# Reshaping an antibody against a DUF5679 protein

The surface this antibody covers is a patch of short strands and loops, with polar, charged and nonpolar side chains lying close together. It belongs to a DUF5679 domain-containing protein from the unclassified Parcubacteria group.

Target sequence: MPEIEALCMTCKHDDEAQGKKNMTNVRIEESDGRYSARGDCPDCGSNMFKFMSEGDAKEFAEEAEIEIESGDDE

Starting antibody Fv: VH: QVQLVQSGAEVKKPGASVKLSCKASGYTFTNYNIHWVRQAPGQSLEWLGWINPRSGATQYSQKFQDRVTITRDTSARTSYMELSSLRSGDTAVYFCARPGDGGNPFLLDYWGKGTLVTVSS VL: DIQMTQSPDSLAVSLGERATINCKSSQSLFYSDINKNFLAWYQQKPGQPPKVLIYWASTRASGVPDRFSASGSGTDFTLTISSLQAADVAVYYCHQGYNSPLTFGQGTKVEIK

Computed backbone of the complex, before any changes:
Amino acid sequence: MPEIEALCMTCKHDDEAQGKKNMTNVRIEESDGRYSARGDCPDCGSNMFKFMSEGDAKEFAEEAEIEIESGDDE
Amino acid sequence: QVQLVQSGAEVKKPGASVKLSCKASGYTFTNYNIHWVRQAPGQSLEWLGWINPRSGATQYSQKFQDRVTITRDTSARTSYMELSSLRSGDTAVYFCARPGDGGNPFLLDYWGKGTLVTVSS
Amino acid sequence: DIQMTQSPDSLAVSLGERATINCKSSQSLFYSDINKNFLAWYQQKPGQPPKVLIYWASTRASGVPDRFSASGSGTDFTLTISSLQAADVAVYYCHQGYNSPLTFGQGTKVEIK
């Protein structure tokens, strides 16, 4: 299963060594040609976010067998 | 665009519970935590907790964790906050709020107008 | 819990004059991994929810006039209104987002002298 690592800004000081977490429940989104990942922190459950390149986003979506979603309201 | 619409004022007696609602629109509901914050008359703001609407995960202020429950209904794009065992010190305006887009989950850019809860005997 | 202490509790300033509000936290708000302080300033007018003015200790939020500026790092922070206007009459709160629970200063009421 492919992984996306990001800082959990909610947890940042709960564990001095580990601000970076592998997101769970990942969705890949696109808005105006910009790609991002959204998911949950495996430790605290807070929403997480990370910008991605188009190539990385498409590669992750293919490997994870998920569709790339619209990232905007409306 | 982003709107958080809160339920109407409540009057309660000590010992009762209250459940408030916060309906979100103008953005993808599951993409942002919802925070609940209260403000007693003439006093500062006091944070109660957050919920991740995607998973239902929560974090509560230690002060309130025995009495507060934050939930959501994703199909209704609505968060709820229930506070039990009410006392006169719980009289306050209760706000829901959402973080902005900048990756700081505790910077609350969007606020509801608040719901006044009055606890009186 | 991180305690946030503002000074003064209230401040009366003539129109066009400078208003200065100080905020001190009981522990550092600096997070070295991103080189940022988790300190924000909120403005609140009667009957309204708070509005973000400043985040990351010194960054103005979108739409906030240039007369608002802020500085500080670690435990000591300052909000300055360089030329007070009638619209700036409000209560101002500093706020830390470093650790749970989120905490706010007691507020500083700014009035026209």

All structures and outcomes here come from model predictions, and none from experiments. Residues are numbered sequentially along each chain, not by an antibody scheme. Each design is compared with the baseline, the best design up to that point.

## 1. What do heavy-chain A57N and light-chain G97T do?

Computed binding goes down. Heavy-chain position 57, in CDR-H2, still rests on target Gly45, and light-chain position 97, in CDR-L3, keeps its backbone hydrogen bond to target Lys12. Nearby contacts shuffle, but they do not explain the decline. The starting design remains the baseline.

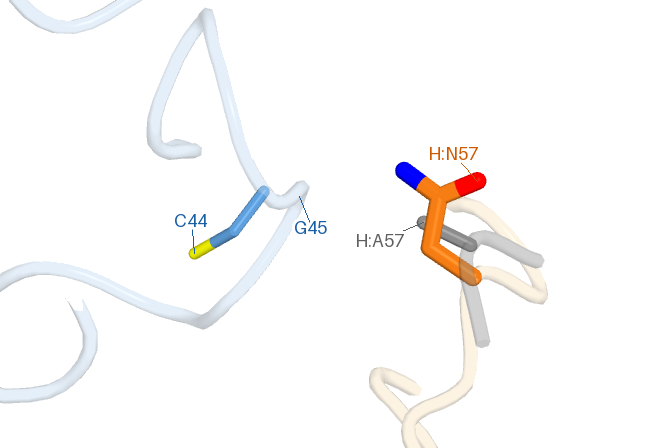
Heavy-chain A57N beside target Cys44 and Gly45, with the old side chain gray, the new one orange and target residues blue. These views use one predicted model apiece and draw its polar contacts as dashes; the discussion ignores those that don't recur across predictions.

## 2. How do light-chain I34L and F38M fare in CDR-L1?

The pair comes out ahead in the prediction and becomes the baseline. Light-chain Leu34 reaches target Leu7 as well as Met9, while light-chain Met38 keeps Met9 but leaves Lys12. The backbone hydrogen bonds from CDR-L3 to target Lys12 also disappear. A better fit to the nonpolar Leu7 and Met9 may outweigh those losses, though neither replacement can be credited alone.

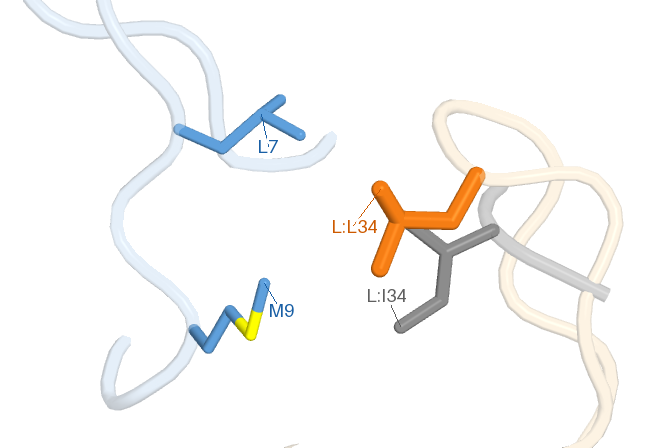
Light-chain I34L with target Leu7 and Met9.

## 3. What follows from heavy-chain N31E and Y32S in CDR-H1?

This design is a poorer predicted binder, so the baseline stands. Heavy-chain Asn31 lies against target Arg38. Glutamate keeps that contact and adds a salt bridge to target Arg27, but also sits near the negative Glu29, which may offset the gain. Serine at heavy-chain position 32 gives up the tyrosine's glancing contact with target Arg38.

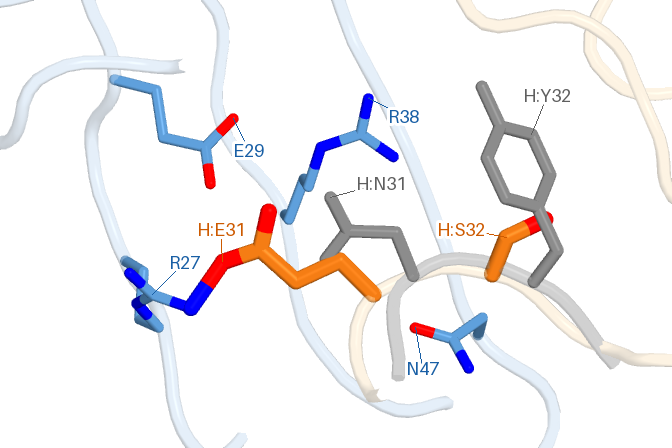
Heavy-chain N31E and Y32S near target Arg27, Glu29, Arg38 and Asn47.

## 4. What happens with heavy-chain N31Y and light-chain Y31F?

Together they underperform in silico and are dropped. The new heavy-chain tyrosine spreads over target Arg27, Glu29 and Arg38 and hydrogen-bonds to Glu69, while heavy-chain Arg54 loses its bond to target Asn47. In CDR-L1, the phenylalanine trades a hydrogen bond with target His13 for contact with Leu7, Met9, Lys12 and Gln18. Touching more of the target does not guarantee a better prediction.

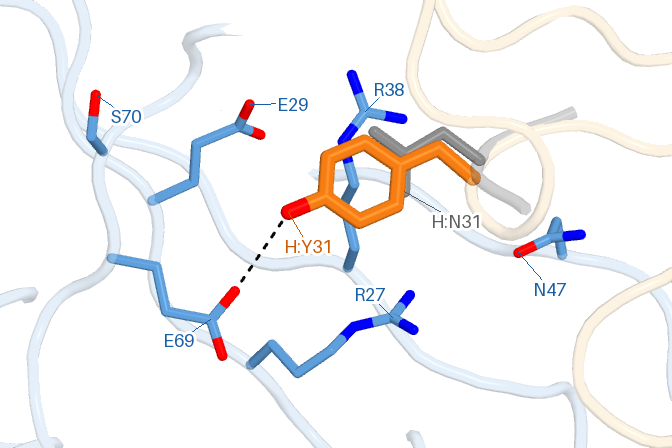
Heavy-chain N31Y among target Arg27, Glu29, Arg38 and Glu69.

## 5. What does light-chain Y31F do alone?

Computed binding is essentially unchanged, and the baseline stays. Without its hydroxyl, the ring leaves target His13 and settles against Leu7, while light-chain Ser32 gains a hydrogen bond to target Glu16. The hydroxyl seems dispensable, which points toward heavy-chain N31Y as the likelier cost in design 4.

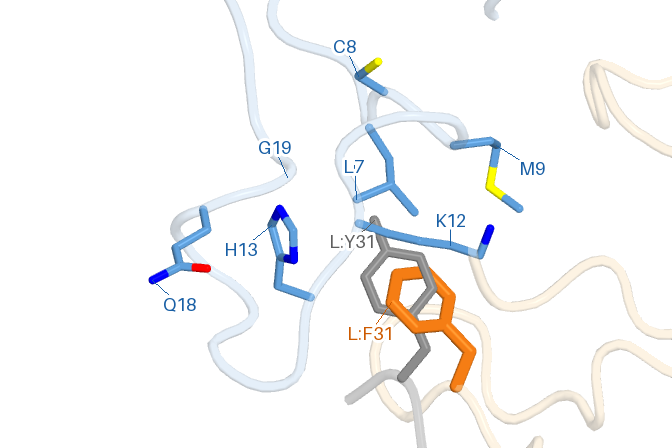
Light-chain Y31F near target Leu7, Lys12, His13 and Gln18.

## 6. How do heavy-chain N33R and light-chain S100K fare?

Computed binding goes down sharply, and the pair is discarded. No reliable pose emerges, so only the old contacts offer clues. Heavy-chain Asn33, in CDR-H1, hydrogen-bonds to target Ser46 and Asn47, an arrangement the long arginine may not fit. Light-chain Ser100, in CDR-L3, grazes target Thr10 and Lys12, where another lysine could bring crowding or repulsion.

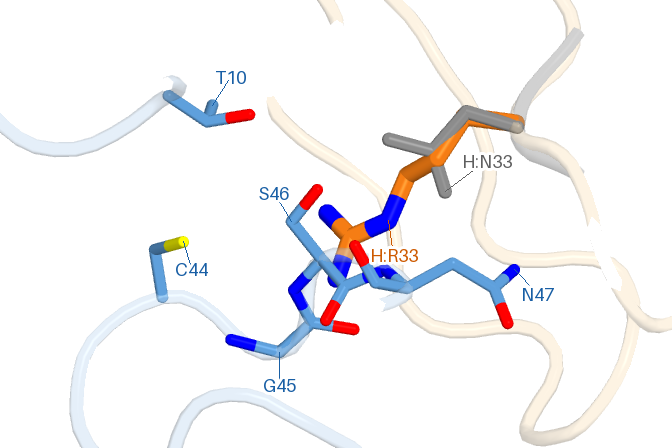
Heavy-chain N33R, laid onto the baseline's pose, beside target Thr10, Ser46 and Asn47.

## 7. What comes of heavy-chain N33Y and R54Y?

The design falls far behind in the prediction and is not kept. The antibody cannot be placed with confidence. Heavy-chain position 33 loses the amide that bonds to target Ser46 and Asn47. Heavy-chain position 54, in CDR-H2, loses the arginine that forms a salt bridge with target Asp40 and hydrogen-bonds to Asn47. Either bulky ring could upset this polar network.

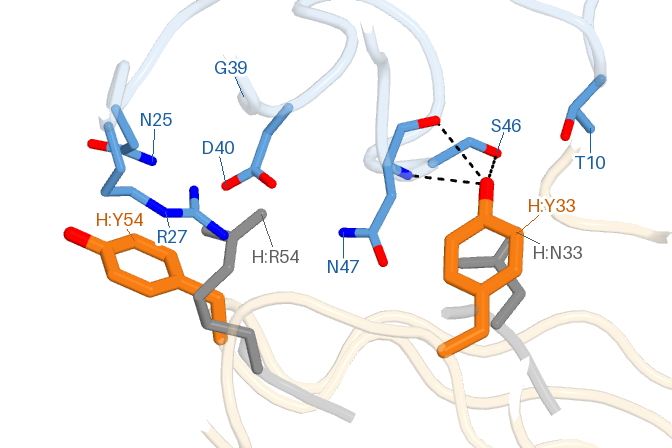
Heavy-chain N33Y and R54Y near target Arg27, Asp40, Ser46 and Asn47.

## 8. What is the effect of heavy-chain G26P with light-chain S100L?

This is expected to be a much weaker binder, leaving the baseline in place. Its pose is uncertain, and the old contacts explain little: heavy-chain Gly26 only brushes target Glu74, and light-chain Ser100 skims Thr10 and Lys12. Proline might distort the start of CDR-H1, or leucine might crowd CDR-L3.

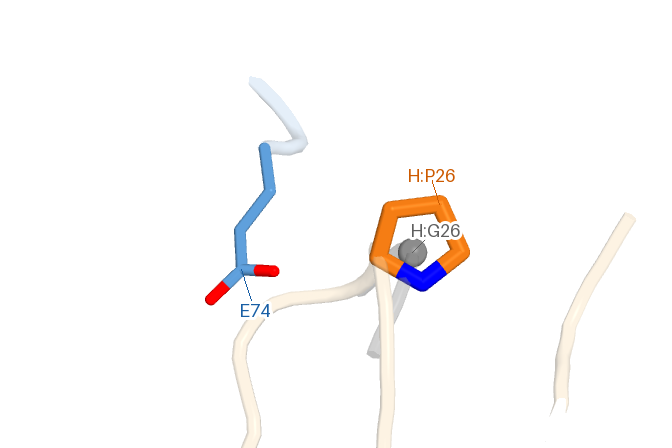
Heavy-chain G26P, laid onto the baseline's pose, with target Glu74.

## 9. What does light-chain D33Q do in CDR-L1?

Computed binding goes up, and this design becomes the baseline. The aspartate rests only on target Leu7. Glutamine keeps that contact, extends to Gln18 and Lys20, and hydrogen-bonds to Gln18. Its extra length and neutral amide plausibly suit a site that is partly nonpolar and partly polar.

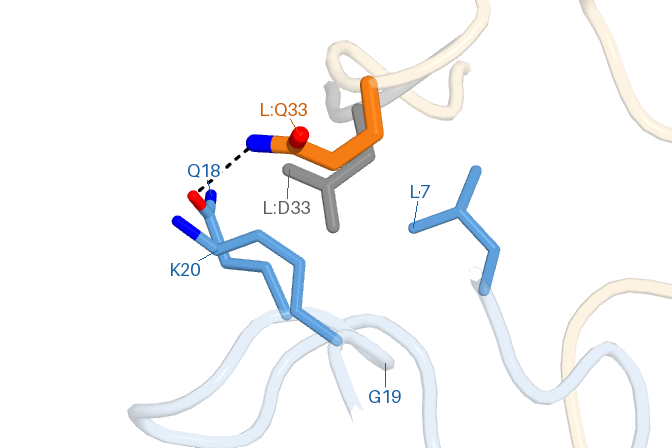
Light-chain D33Q with target Leu7, Gln18, Gly19 and Lys20.

## 10. How do heavy-chain L107N and light-chain G97S fare?

They outperform the baseline in silico, and both are carried forward. Heavy-chain position 107, in CDR-H3, has no lasting target contact before or after, and light-chain position 97 still just grazes target Met9 and His13. Light-chain Leu34 and Met38 even lose contact with target Met9. The contacts do not account for the gain, which might come from loop shape.

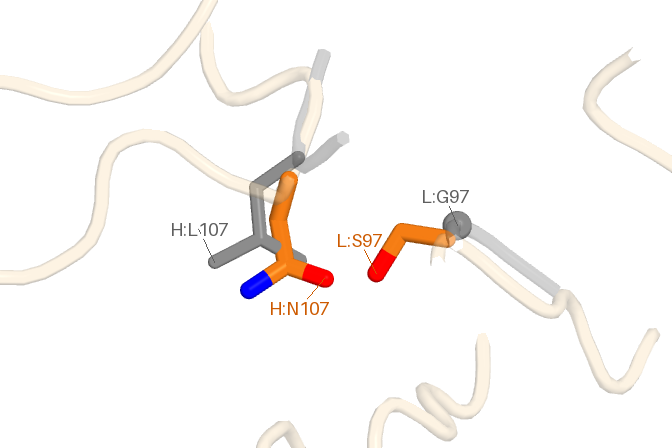
Light-chain G97S and heavy-chain L107N, with no target residue near enough to draw.

## 11. What happens with light-chain Q27K and Y31I in CDR-L1?

The prediction holds about level, so the baseline is retained. Light-chain position 27 loses a faint contact with target Asp14. At light-chain position 31, tyrosine lies against target Leu7, His13 and Gln18 and bonds to the Gln18 backbone, whereas isoleucine touches Lys12 and His13. Light-chain Gln33 picks up hydrogen bonds to the backbone of target Lys12 and Gln18, perhaps compensating.

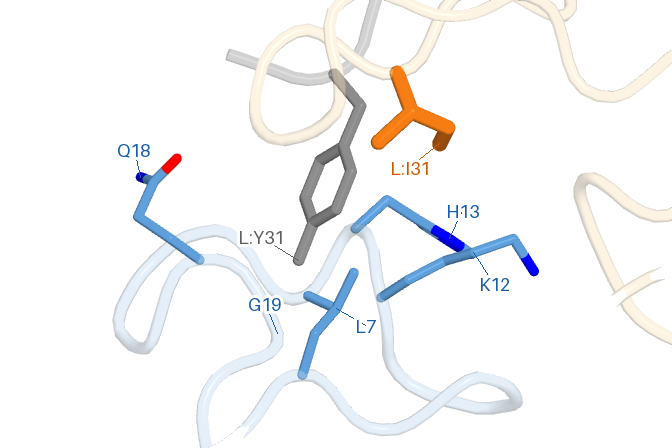
Light-chain Y31I near target Leu7, Lys12, His13 and Gln18.

## 12. What does heavy-chain N33H do?

It gives a far poorer predicted binder and is set aside. Histidine still bonds to target Ser46 and the Asn47 backbone, but loses the asparagine's bond to the Asn47 side chain. The pose shifts, heavy-chain Trp50 leaves target Cys44 and Gly45, and heavy-chain Thr30 loses its backbone bond to target Asn47. Together with designs 6 and 7, this suggests a site with little room for anything larger than asparagine.

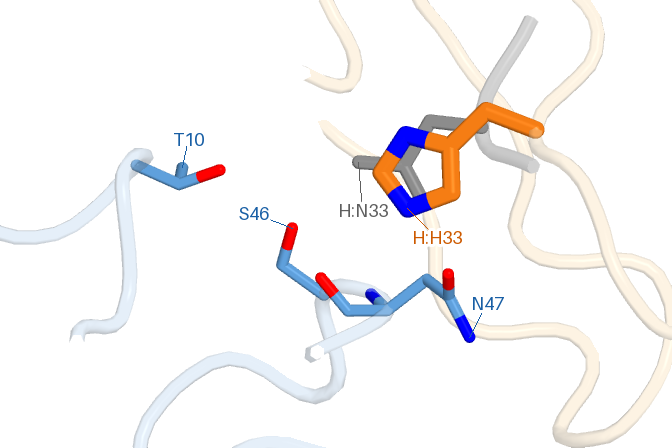
Heavy-chain N33H with target Thr10, Ser46 and Asn47.

## 13. How does light-chain Y31D fare?

Computed binding goes down steeply, and the baseline keeps its tyrosine. Aspartate gives up target Leu7 and Gln18 and only skims Lys12 and His13, while light-chain Gln33 also loses target Leu7. Since phenylalanine and isoleucine are tolerated in designs 5 and 11, this position appears to need nonpolar bulk, which a short, charged side chain cannot supply.

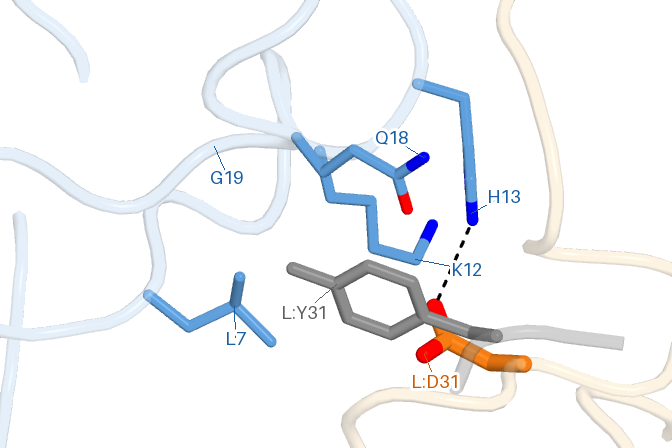
Light-chain Y31D near target Leu7, Lys12, His13 and Gln18.

## 14. What follows from heavy-chain P105R in CDR-H3?

The design comes out behind in the prediction and is not adopted. Arginine lies against target Met9 just as proline does, so the contacts leave the decline unexplained. Proline's rigidity may help shape the loop, and a charge is probably a poor match for methionine.

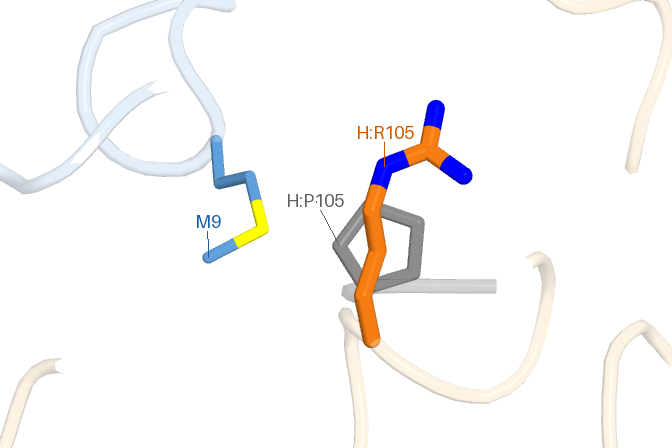
Heavy-chain P105R beside target Met9.

## 15. What do heavy-chain N31K and N52L do?

They underperform badly in silico, and the baseline is unchanged. No dependable pose is found. Heavy-chain Asn52, in CDR-H2, hydrogen-bonds to target Asp40, Asn47 and the Gly45 backbone, which a leucine side chain cannot do. Heavy-chain Asn31 bonds to target Arg27 and touches Arg38, both of which could repel lysine. Either replacement could be responsible.

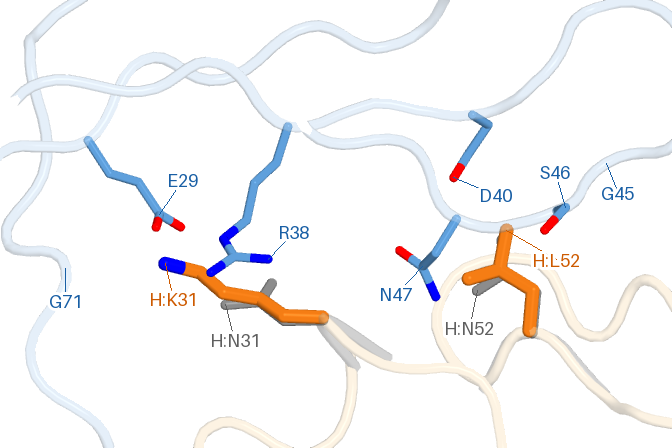
Heavy-chain N31K and N52L, laid onto the baseline's pose, near target Arg38, Asp40, Gly45 and Asn47.

## 16. What comes of heavy-chain A57N with light-chain Q33D?

A much weaker binder is expected, and neither replacement is kept. Heavy-chain position 57 stays against target Gly45. Light-chain position 33, back to aspartate, retains only target Lys20, losing Leu7 and the hydrogen bond to Gln18. Light-chain Tyr31 and Tyr98 also lose their close contact with target His13, suggesting a wider disturbance.

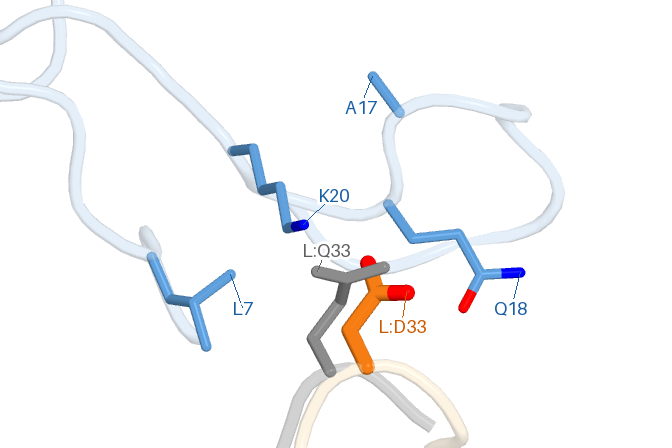
Light-chain Q33D with target Leu7, Ala17, Gln18 and Lys20.

## 17. What does light-chain Q33D do alone?

It lands far behind in the prediction, so the baseline holds. Aspartate touches target Leu7 but no longer reaches Gln18 or Lys20, and light-chain Asn99 loses its hold on target Lys12 and His13. This replacement by itself could account for design 16, and it reinforces the lesson of design 9.

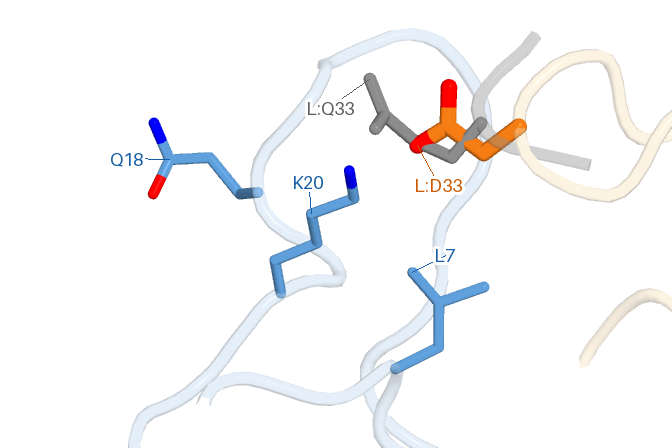
Light-chain Q33D with target Leu7, Gln18 and Lys20.

## 18. How do light-chain Y31F and Q33D fare together?

Computed binding goes down, though less steeply than with Q33D alone, and the pair is dropped. Phenylalanine keeps target Leu7 and His13, and aspartate keeps Leu7, but both lose Gln18 and their hydrogen bonds to it. The contacts do not show why the decline is milder.

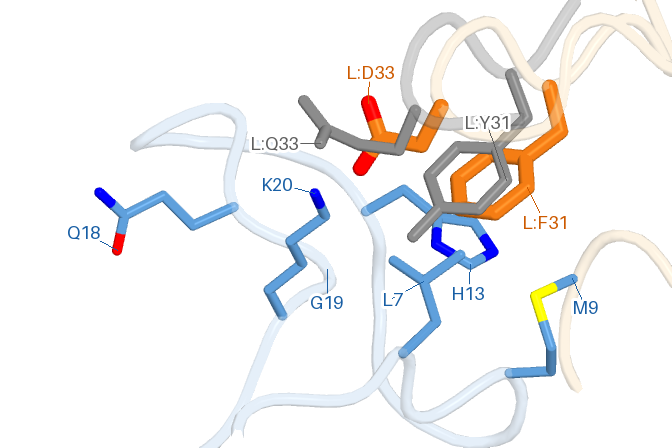
Light-chain Y31F and Q33D near target Leu7, His13, Gln18 and Lys20.

## The resulting antibody

Design 10 is the overall best. It carries light-chain D33Q, I34L, F38M and G97S, plus heavy-chain L107N. It is a far better predicted binder than the starting design, and its interface is modelled with confidence.

Final sequence: VH: QVQLVQSGAEVKKPGASVKLSCKASGYTFTNYNIHWVRQAPGQSLEWLGWINPRSGATQYSQKFQDRVTITRDTSARTSYMELSSLRSGDTAVYFCARPGDGGNPFNLDYWGKGTLVTVSS VL: DIQMTQSPDSLAVSLGERATINCKSSQSLFYSQLNKNMLAWYQQKPGQPPKVLIYWASTRASGVPDRFSASGSGTDFTLTISSLQAADVAVYYCHQSYNSPLTFGQGTKVEIK

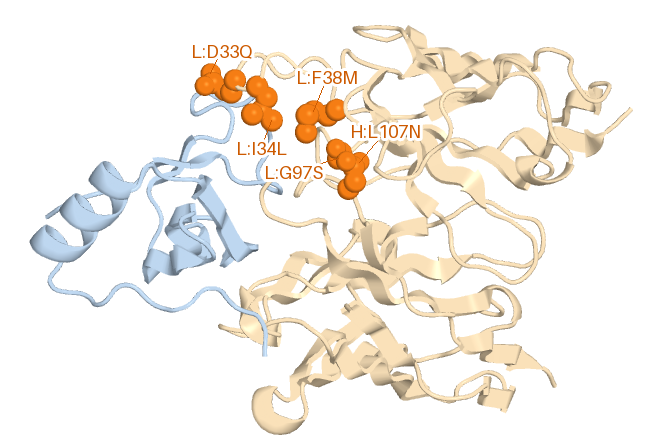
The whole final complex, with the target pale blue, the antibody pale orange and side chains that differ from the start as orange spheres.

## What this target wants from a binder

The predictions favor compact, neutral hydrogen-bonding side chains facing the target's stretch from Asp40 to Asn47. Heavy-chain Asn33 and Asn52 fill that role, with the clearest evidence for Asn33. Beside them, heavy-chain Trp50 covers target Thr10 and Cys44 to Ser46, though it is never varied. Heavy-chain Asn31 suits the mixed charges around target Arg27, Glu29 and Arg38, although its alternatives are tested only in pairs.

Around target Leu7 and Met9, the predictions favor nonpolar surface, supplied by heavy-chain Pro105 and Phe106 and light-chain Leu34. They also favor a sizeable, uncharged residue at light-chain position 31, and glutamine at light-chain position 33 to reach target Gln18 and Lys20. Light-chain Tyr98 and Asn99 hold the target loop from Lys12 to Asp14.

They disfavor larger side chains at heavy-chain position 33, aspartate at light-chain positions 31 and 33, and arginine at heavy-chain position 105. Replacing heavy-chain Gly26, Asn52, Arg54 or Ala57, or enlarging light-chain Ser100, also looks risky in the predictions, but that evidence comes only from paired replacements.